An arginine on one strand of the target, FMN reductase (NADH) RutF, met the starting minibinder in three ways: through its charge, through side-chain packing and through its backbone. Around it lay a site built mostly of strands and loops.

Target sequence: MRQSFGARPIAYPLPVLVVGTYDHEGKPNAMLASWGGLCSSDPPAIAVSIRSSRYTYRNLMEKREFTVSIPSEGFITEADFFGITSGTDTDKFATTGLTPIRSTLVDAPFVKEFPVVLECRLTQKVDVGSHVLFIGQIMDVKIDESVLDADGKPVLKKINPLGFDVVNSEYYTMGTVTGKAFSSGKKLLK

Starting binder, 90 residues: GKKQFTDEELDHEIAYYESRLSAYDENGKYIKKPKKVKYVKLSEEQLEKLNEARIKYYEENEEYIREILKENGVDSSELYLQYLKALRAQ

This is the structural model for those sequences.
Amino acid sequence: MRQSFGARPIAYPLPVLVVGTYDHEGKPNAMLASWGGLCSSDPPAIAVSIRSSRYTYRNLMEKREFTVSIPSEGFITEADFFGITSGTDTDKFATTGLTPIRSTLVDAPFVKEFPVVLECRLTQKVDVGSHVLFIGQIMDVKIDESVLDADGKPVLKKINPLGFDVVNSEYYTMGTVTGKAFSSGKKLLK
Amino acid sequence: GKKQFTDEELDHEIAYYESRLSAYDENGKYIKKPKKVKYVKLSEEQLEKLNEARIKYYEENEEYIREILKENGVDSSELYLQYLKALRAQ
Repeated sequence: MRQSFGARPIAYPLPVLVVGTYDHEGKPNAMLASWGGLCSSDPPAIAVSIRSSRYTYRNLMEKREFTVSIPSEGFITEADFFGITSGTDTDKFATTGLTPIRSTLVDAPFVKEFPVVLECRLTQKVDVGSHVLFIGQIMDVKIDESVLDADGKPVLKKINPLGFDVVNSEYYTMGTVTGKAFSSGKKLLK
Repeated sequence: GKKQFTDEELDHEIAYYESRLSAYDENGKYIKKPKKVKYVKLSEEQLEKLNEARIKYYEENEEYIREILKENGVDSSELYLQYLKALRAQ
């Protein structure tokens, strides 16, 4: 028997993403966002849903460039701090000890210590209600060499990213490989 | 033909990028707050025009920008700043 939970924003799995922006003075900011993901392959694009009360929302309304960084598990405390604090009240980088780096491709900062960075240009924004969905074209993906294998391919276990359980307010890590995409389903073909 | 931007719009953008770039060292590390520049209050329409022009510059020059970044390590904002200064000098 299924139980009804009502009309609530409950979905699984949710990622942990960190959005980097400059404010109107060029000061770097970072914000954790879990309501996002890839939304196009051509052009390559990522979407992030952001409350209009957030500092990052204001930065994106004025500047059309941002980054999305992927924190590893070892930075769970710092990533969570980015989500619970406002750039208007706190120097988040000074507090976390993390290093803001300027992107050379887009006018936005990223977090040096996070192994995967997407450098993005905002192309669309969709007012949804309490949130605006910001859609950015991915202009480049930069990945730290320490999380690549010998062939230069990113290794998910080395990246060690986080997921978010919105119901229990908990972070978790990825599990193990359980199958190959575009292949495992072929078992059911005759 | 006719100028695309006012001197005030160009001066605003030039001041922003000079200030932002001055806040970082040669390795891209943030070292100080951007310089306080004289703020010229632009309308939302002016800000949107400036954003569209920046996107158009990147689109029209994408291969060149990516090539120069790869060869010389020059920030795309530095290239855009040089472009704005050239427009201002006309």

That arginine was Arg102. The binder's first helix lay against target Tyr22, Gly26 and Asp107, while its second ran past target Arg64, Glu65 and Leu105. Every structure and binding outcome here was a prediction drawn from a modeled interface, and none was measured. Each mutant was made from, and compared with, the best design so far, called the incumbent.

The binder was first modified through Tyr58Glu, in helix 2, and its predicted affinity fell. The tyrosine had rested against target Arg121, whereas the mutant could not be placed reliably. A negative charge was apparently no substitute for the ring, even near an arginine.

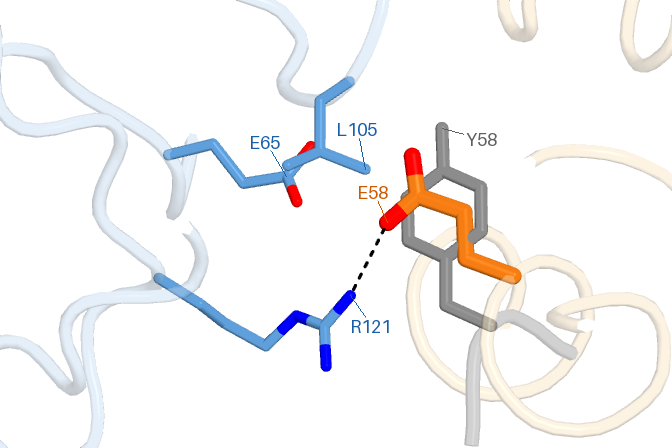
Tyr58Glu is shown with target Glu65, Leu105 and Arg121, the old side chain in gray, the new in orange and target residues in blue. Throughout, dashed lines are the polar contacts of just the one model drawn; the discussion ignores those that don't recur across predictions.

The effect of Tyr58Asp on predicted binding was negative. This shorter acid also left the binder without a dependable placement, consistent with a need for nonpolar bulk at this position.

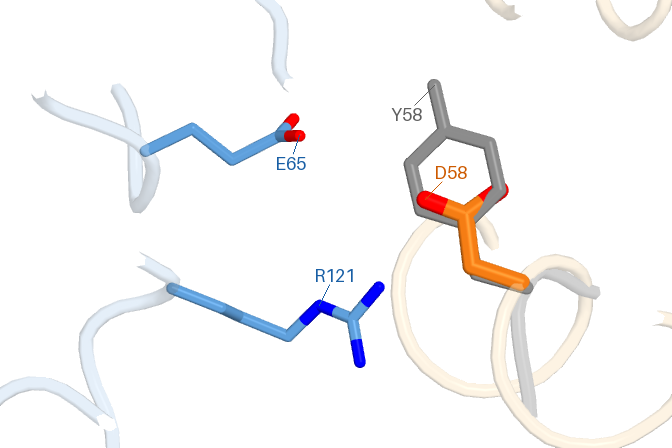
Tyr58Asp is overlaid on the earlier pose, beside target Glu65 and Arg121.

For Gly28Lys, in a binder loop, the model gave essentially unaltered binding. The main-chain hydrogen bond to target Arg102 survived, and the lysine added packing against Arg102 and Thr104. Repulsion from the arginine may have offset that gain, and glycine was retained.

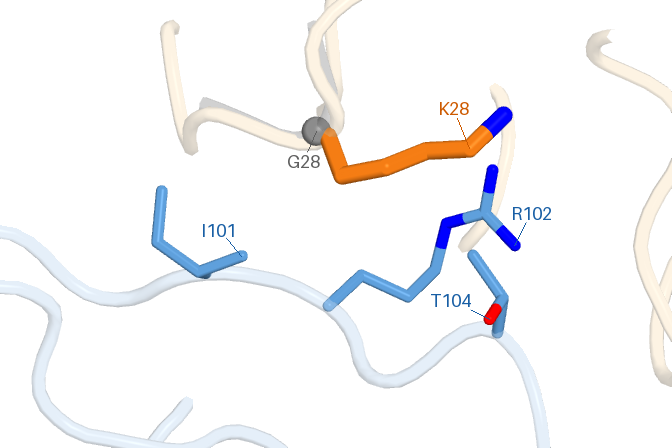
Gly28Lys appears with target Ile101, Arg102 and Thr104.

With Arg54Met, in helix 2, the binder was expected to bind less strongly. The arginine had formed a salt bridge with target Glu65, which neutral methionine could not supply. That loss was a plausible cause, although the mutant's position was too uncertain to inspect.

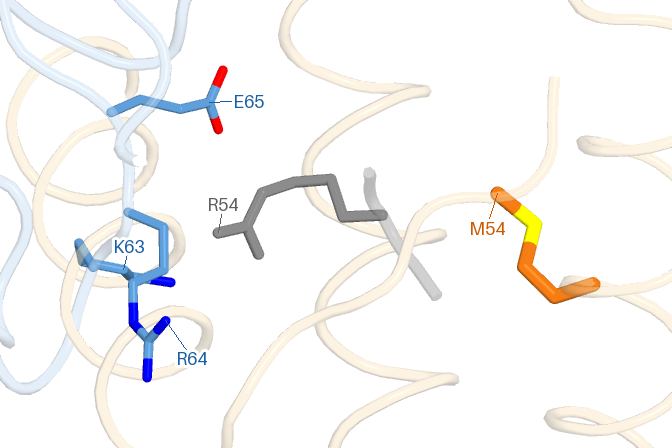
Arg54Met is overlaid on the earlier pose, beside target Lys63, Arg64 and Glu65.

The Tyr58Phe mutant was predicted to perform far better than the incumbent. Where tyrosine had leaned on target Arg121, phenylalanine settled against Leu105 and Met139. Removing the hydroxyl probably let the ring sit among these nonpolar side chains without the cost of burying a polar group. This mutant became the incumbent.

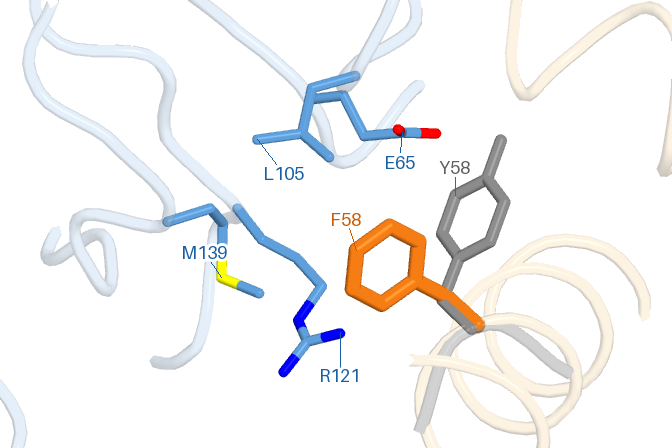
Tyr58Phe appears with target Glu65, Leu105, Arg121 and Met139.

When the binder was modified through Gly28Glu, its computed affinity dropped. Like lysine, glutamate kept the backbone bond to target Arg102 and touched Arg102 and Thr104. No salt bridge formed despite the opposite charges, and the contacts did not explain the decline.

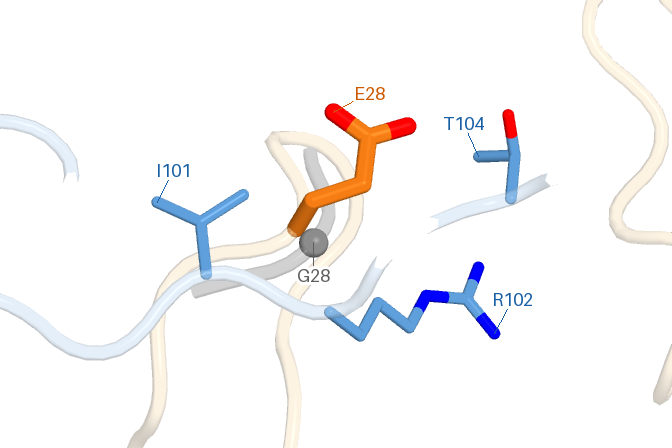
Gly28Glu is drawn beside target Ile101, Arg102 and Thor104.

The modeled effect of Lys29Glu, at the next loop position, was positive. The lysine had touched target Ile101 while sitting close to the like charge of Lys112. Glutamate formed a salt bridge with Lys112 and lay against both Thr99 and Ile101. Turning repulsion into attraction was the likely benefit, and the mutation was carried forward with Tyr58Phe.

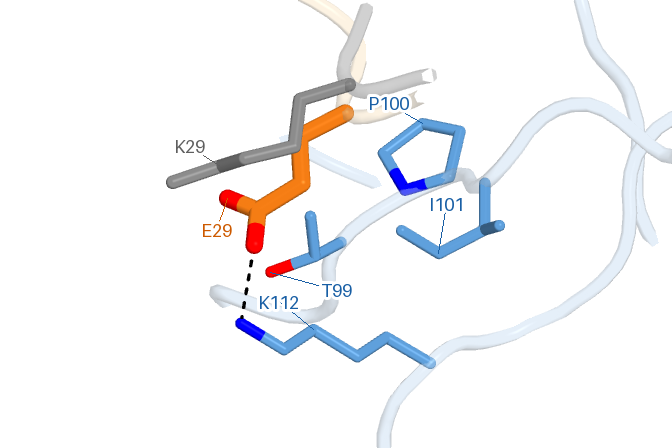
Lys29Glu is drawn with target Thr99, Pro100, Ile101 and Lys112.

For Arg20Glu, in helix 1, the model returned severely impaired binding. Packing against target Tyr22 and Gly26 persisted, but the salt bridge to Asp107 gave way to two neighboring negative charges. This reversal seemed to mirror the preceding one, turning attraction into repulsion.

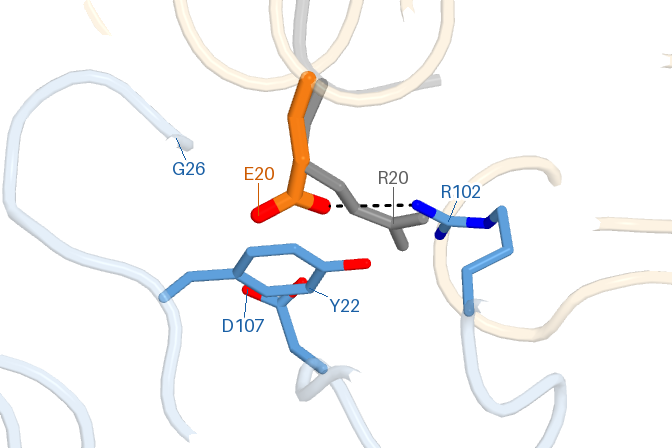
Arg20Glu appears with target Tyr22, Gly26, Arg102 and Asp107.

Carrying Tyr16Leu, also in helix 1, the binder was expected to bind much less strongly. The tyrosine had spread across target His24, Glu25, Gly26 and Lys63 and hydrogen-bonded to Asp107. Leucine made no lasting contact, presumably because it lacked both the ring's reach and its hydroxyl.

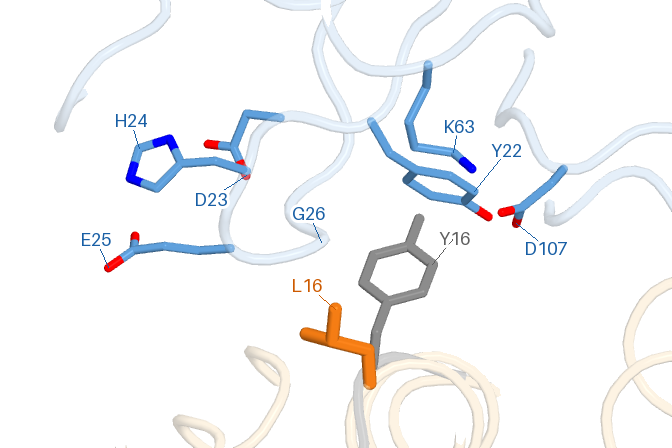
Tyr16Leu is shown with target residues Tyr22 through Gly26, Lys63 and Asp107.

The Arg20Met mutant performed worse than the incumbent in the model. Methionine preserved the packing against target Tyr22 and Gly26 but gave up the salt bridge to Asp107. Together, the two mutants at this position suggested that removing the positive charge was costly and reversing it costlier still.

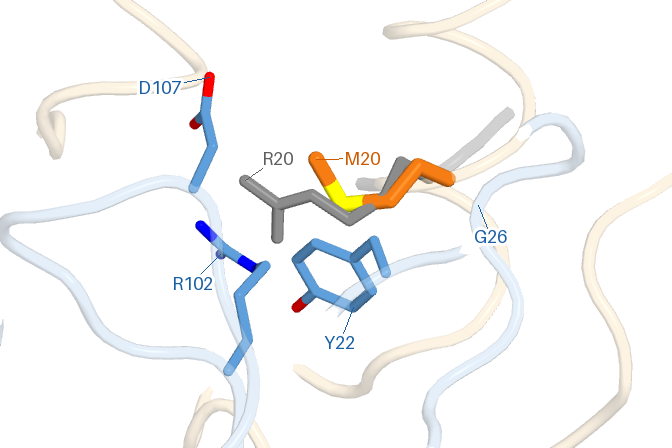
Arg20Met is drawn beside target Tyr22, Gly26, Arg102 and Asp107.

Modification through Arg54Leu made predicted affinity fall sharply. Leucine could not replace the arginine's ion pair with target Glu65, and no trustworthy arrangement of the complex emerged. As with methionine, a nonpolar side chain appeared ill suited to facing this acid.

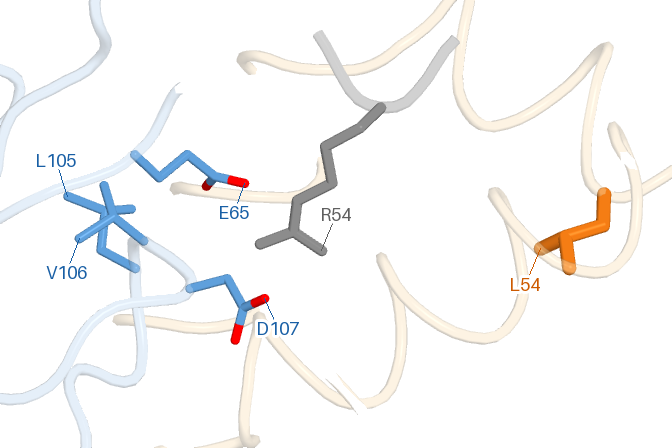
Arg54Leu is overlaid on the earlier pose, near target Glu65, Leu105, Val106 and Asp107.

The effect of Tyr24Met, in a binder loop, on computed binding was strongly negative. Methionine still touched target Tyr22 and Arg102, but lost the hydrogen bond to Tyr22 and the contact with Ile101. Unlike the hydroxyl removed at binder position 58, this one had a partner on the target. Ring and hydroxyl went together, however, so their contributions could not be separated.

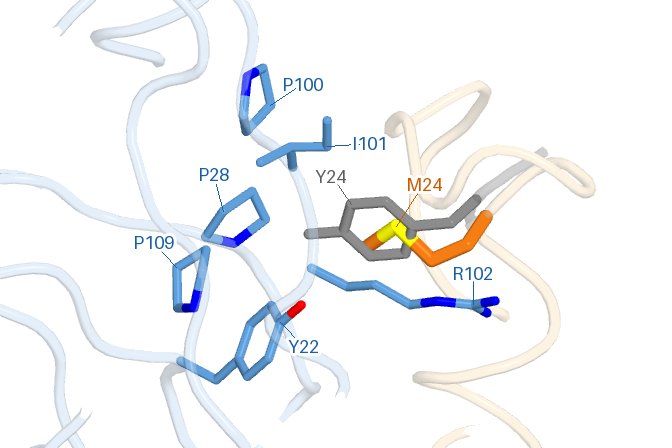
Tyr24Met appears among target residues including Tyr22, Ile101 and Arg102.

For Glu48Tyr, in helix 2, the model reported about the same binding. A salt bridge with target Arg64 became a packing contact, while binder Glu52 formed its own bridge to that arginine. The neighbor may have compensated, and the incumbent stood.

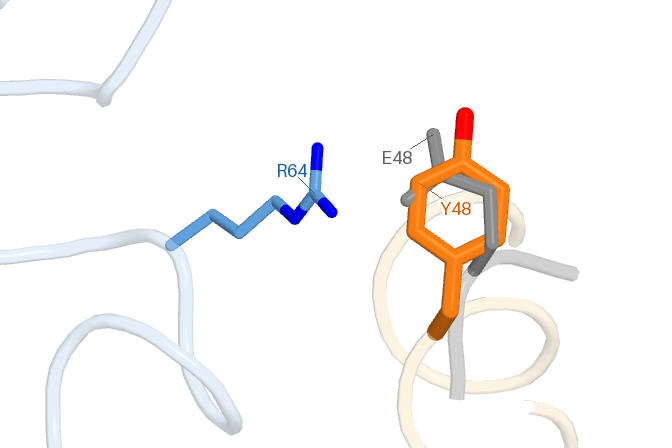
Glu48Tyr is shown beside target Arg64.

With Asp75Ser, in the loop before helix 3, the binder was expected to hold the target less tightly. Serine stayed against target Thr104 but lost both the packing and the salt bridge with Arg102. Binder Tyr16 also lost its hydrogen bond to target Asp107, so the cost may have extended beyond the mutated position.

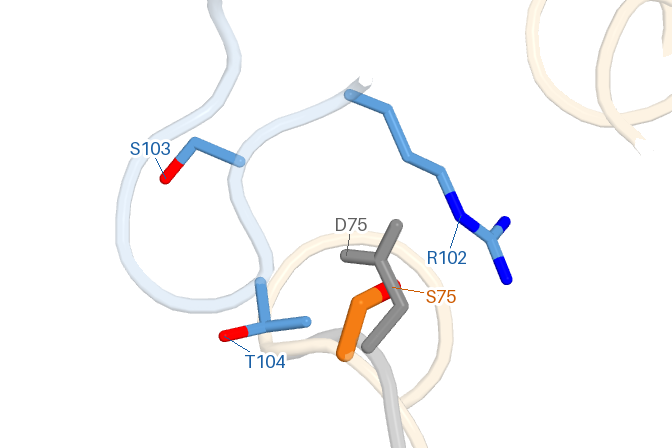
Asp75Ser is drawn with target Arg102, Ser103 and Thr104.

The Leu69Ile mutant, altered in helix 2, was predicted to outperform the incumbent. Both isomers lay against target Thr104 and Leu105, so the contacts offered no clear explanation. Branching closer to the backbone may simply have fitted this loop better. The mutation was kept.

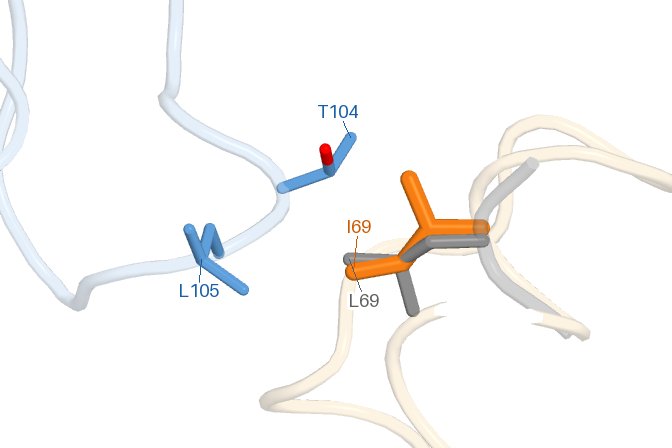
Leu69Ile appears beside target Thr104 and Leu105.

The binder was modified through Gly28Trp, and its modeled affinity declined. Tryptophan retained the backbone bond to target Arg102 and added contacts with Arg102 and Thr104. Meanwhile, binder Ile69 and Asp75 lost their packing against target Leu105 and Arg102, respectively. Three different side chains had now reached the same two target residues without improving on glycine, suggesting that extra packing there was worth little.

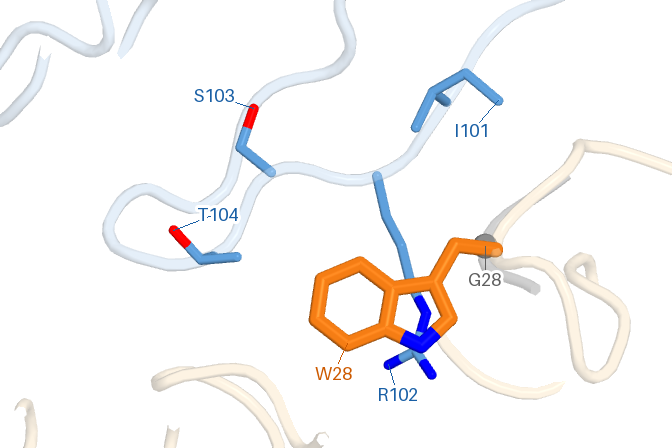
Gly28Trp is shown with target residues Ile101 through Thr104.

The predicted effect of Arg54Tyr on binding was strongly negative. Tyrosine hydrogen-bonded to target Glu65 and touched Asp107, but the salt bridge was gone, and binder Phe58 lost contact with target Leu105. Methionine, leucine and tyrosine all lacked the positive charge, which made it the likeliest thing this position needed.

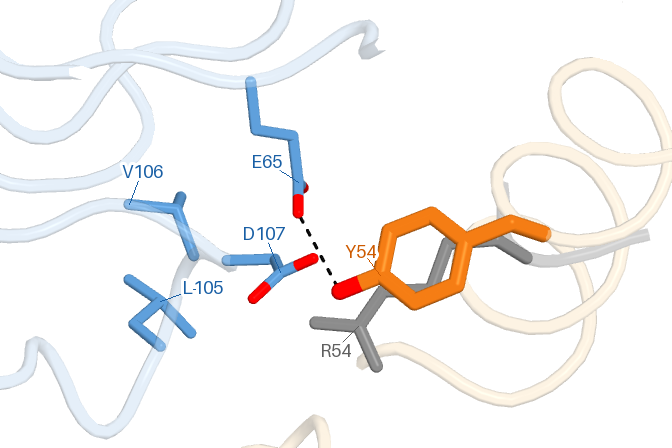
Arg54Tyr is drawn with target Glu65, Leu105, Val106 and Asp107.

The best design of the series combined Lys29Glu, Tyr58Phe and Leu69Ile. It was predicted to bind far better than the starting binder, and its interface was modeled with confidence.

Final sequence: GKKQFTDEELDHEIAYYESRLSAYDENGEYIKKPKKVKYVKLSEEQLEKLNEARIKYFEENEEYIREIIKENGVDSSELYLQYLKALRAQ

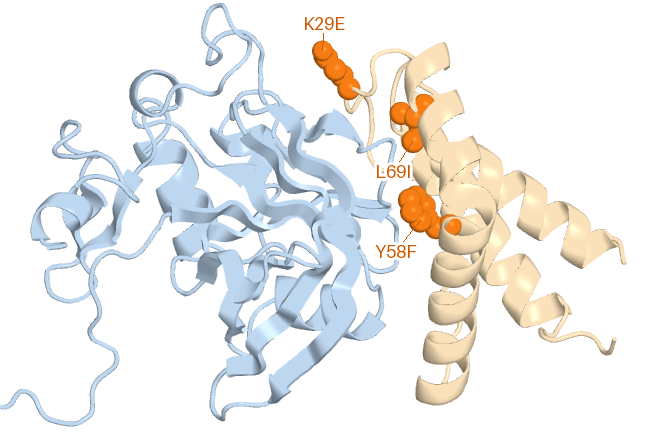
The whole final complex is shown with the target in pale blue, the binder in pale orange and the side chains that differ from the start as orange spheres.

Against this target, the predictions favored a binder whose charges matched their local partners: Arg20 opposite target Asp107, Arg54 opposite target Glu65, Glu29 opposite target Lys112 and Asp75 opposite target Arg102. They also favored tyrosines at binder positions 16 and 24, where each combined packing with a hydrogen bond, to target Asp107 and Tyr22 respectively. Around target Leu105 the preference was nonpolar, with phenylalanine at binder position 58 and isoleucine at 69.

Binder position 48 tolerated either glutamate or tyrosine, and glycine sufficed at 28, where the backbone made the hydrogen bond. The changes the predictions disfavored were acids at 58, glutamate or tryptophan at 28, nonaromatic replacements at 16 and 24, and loss of the matching charge at 20, 54 or 75.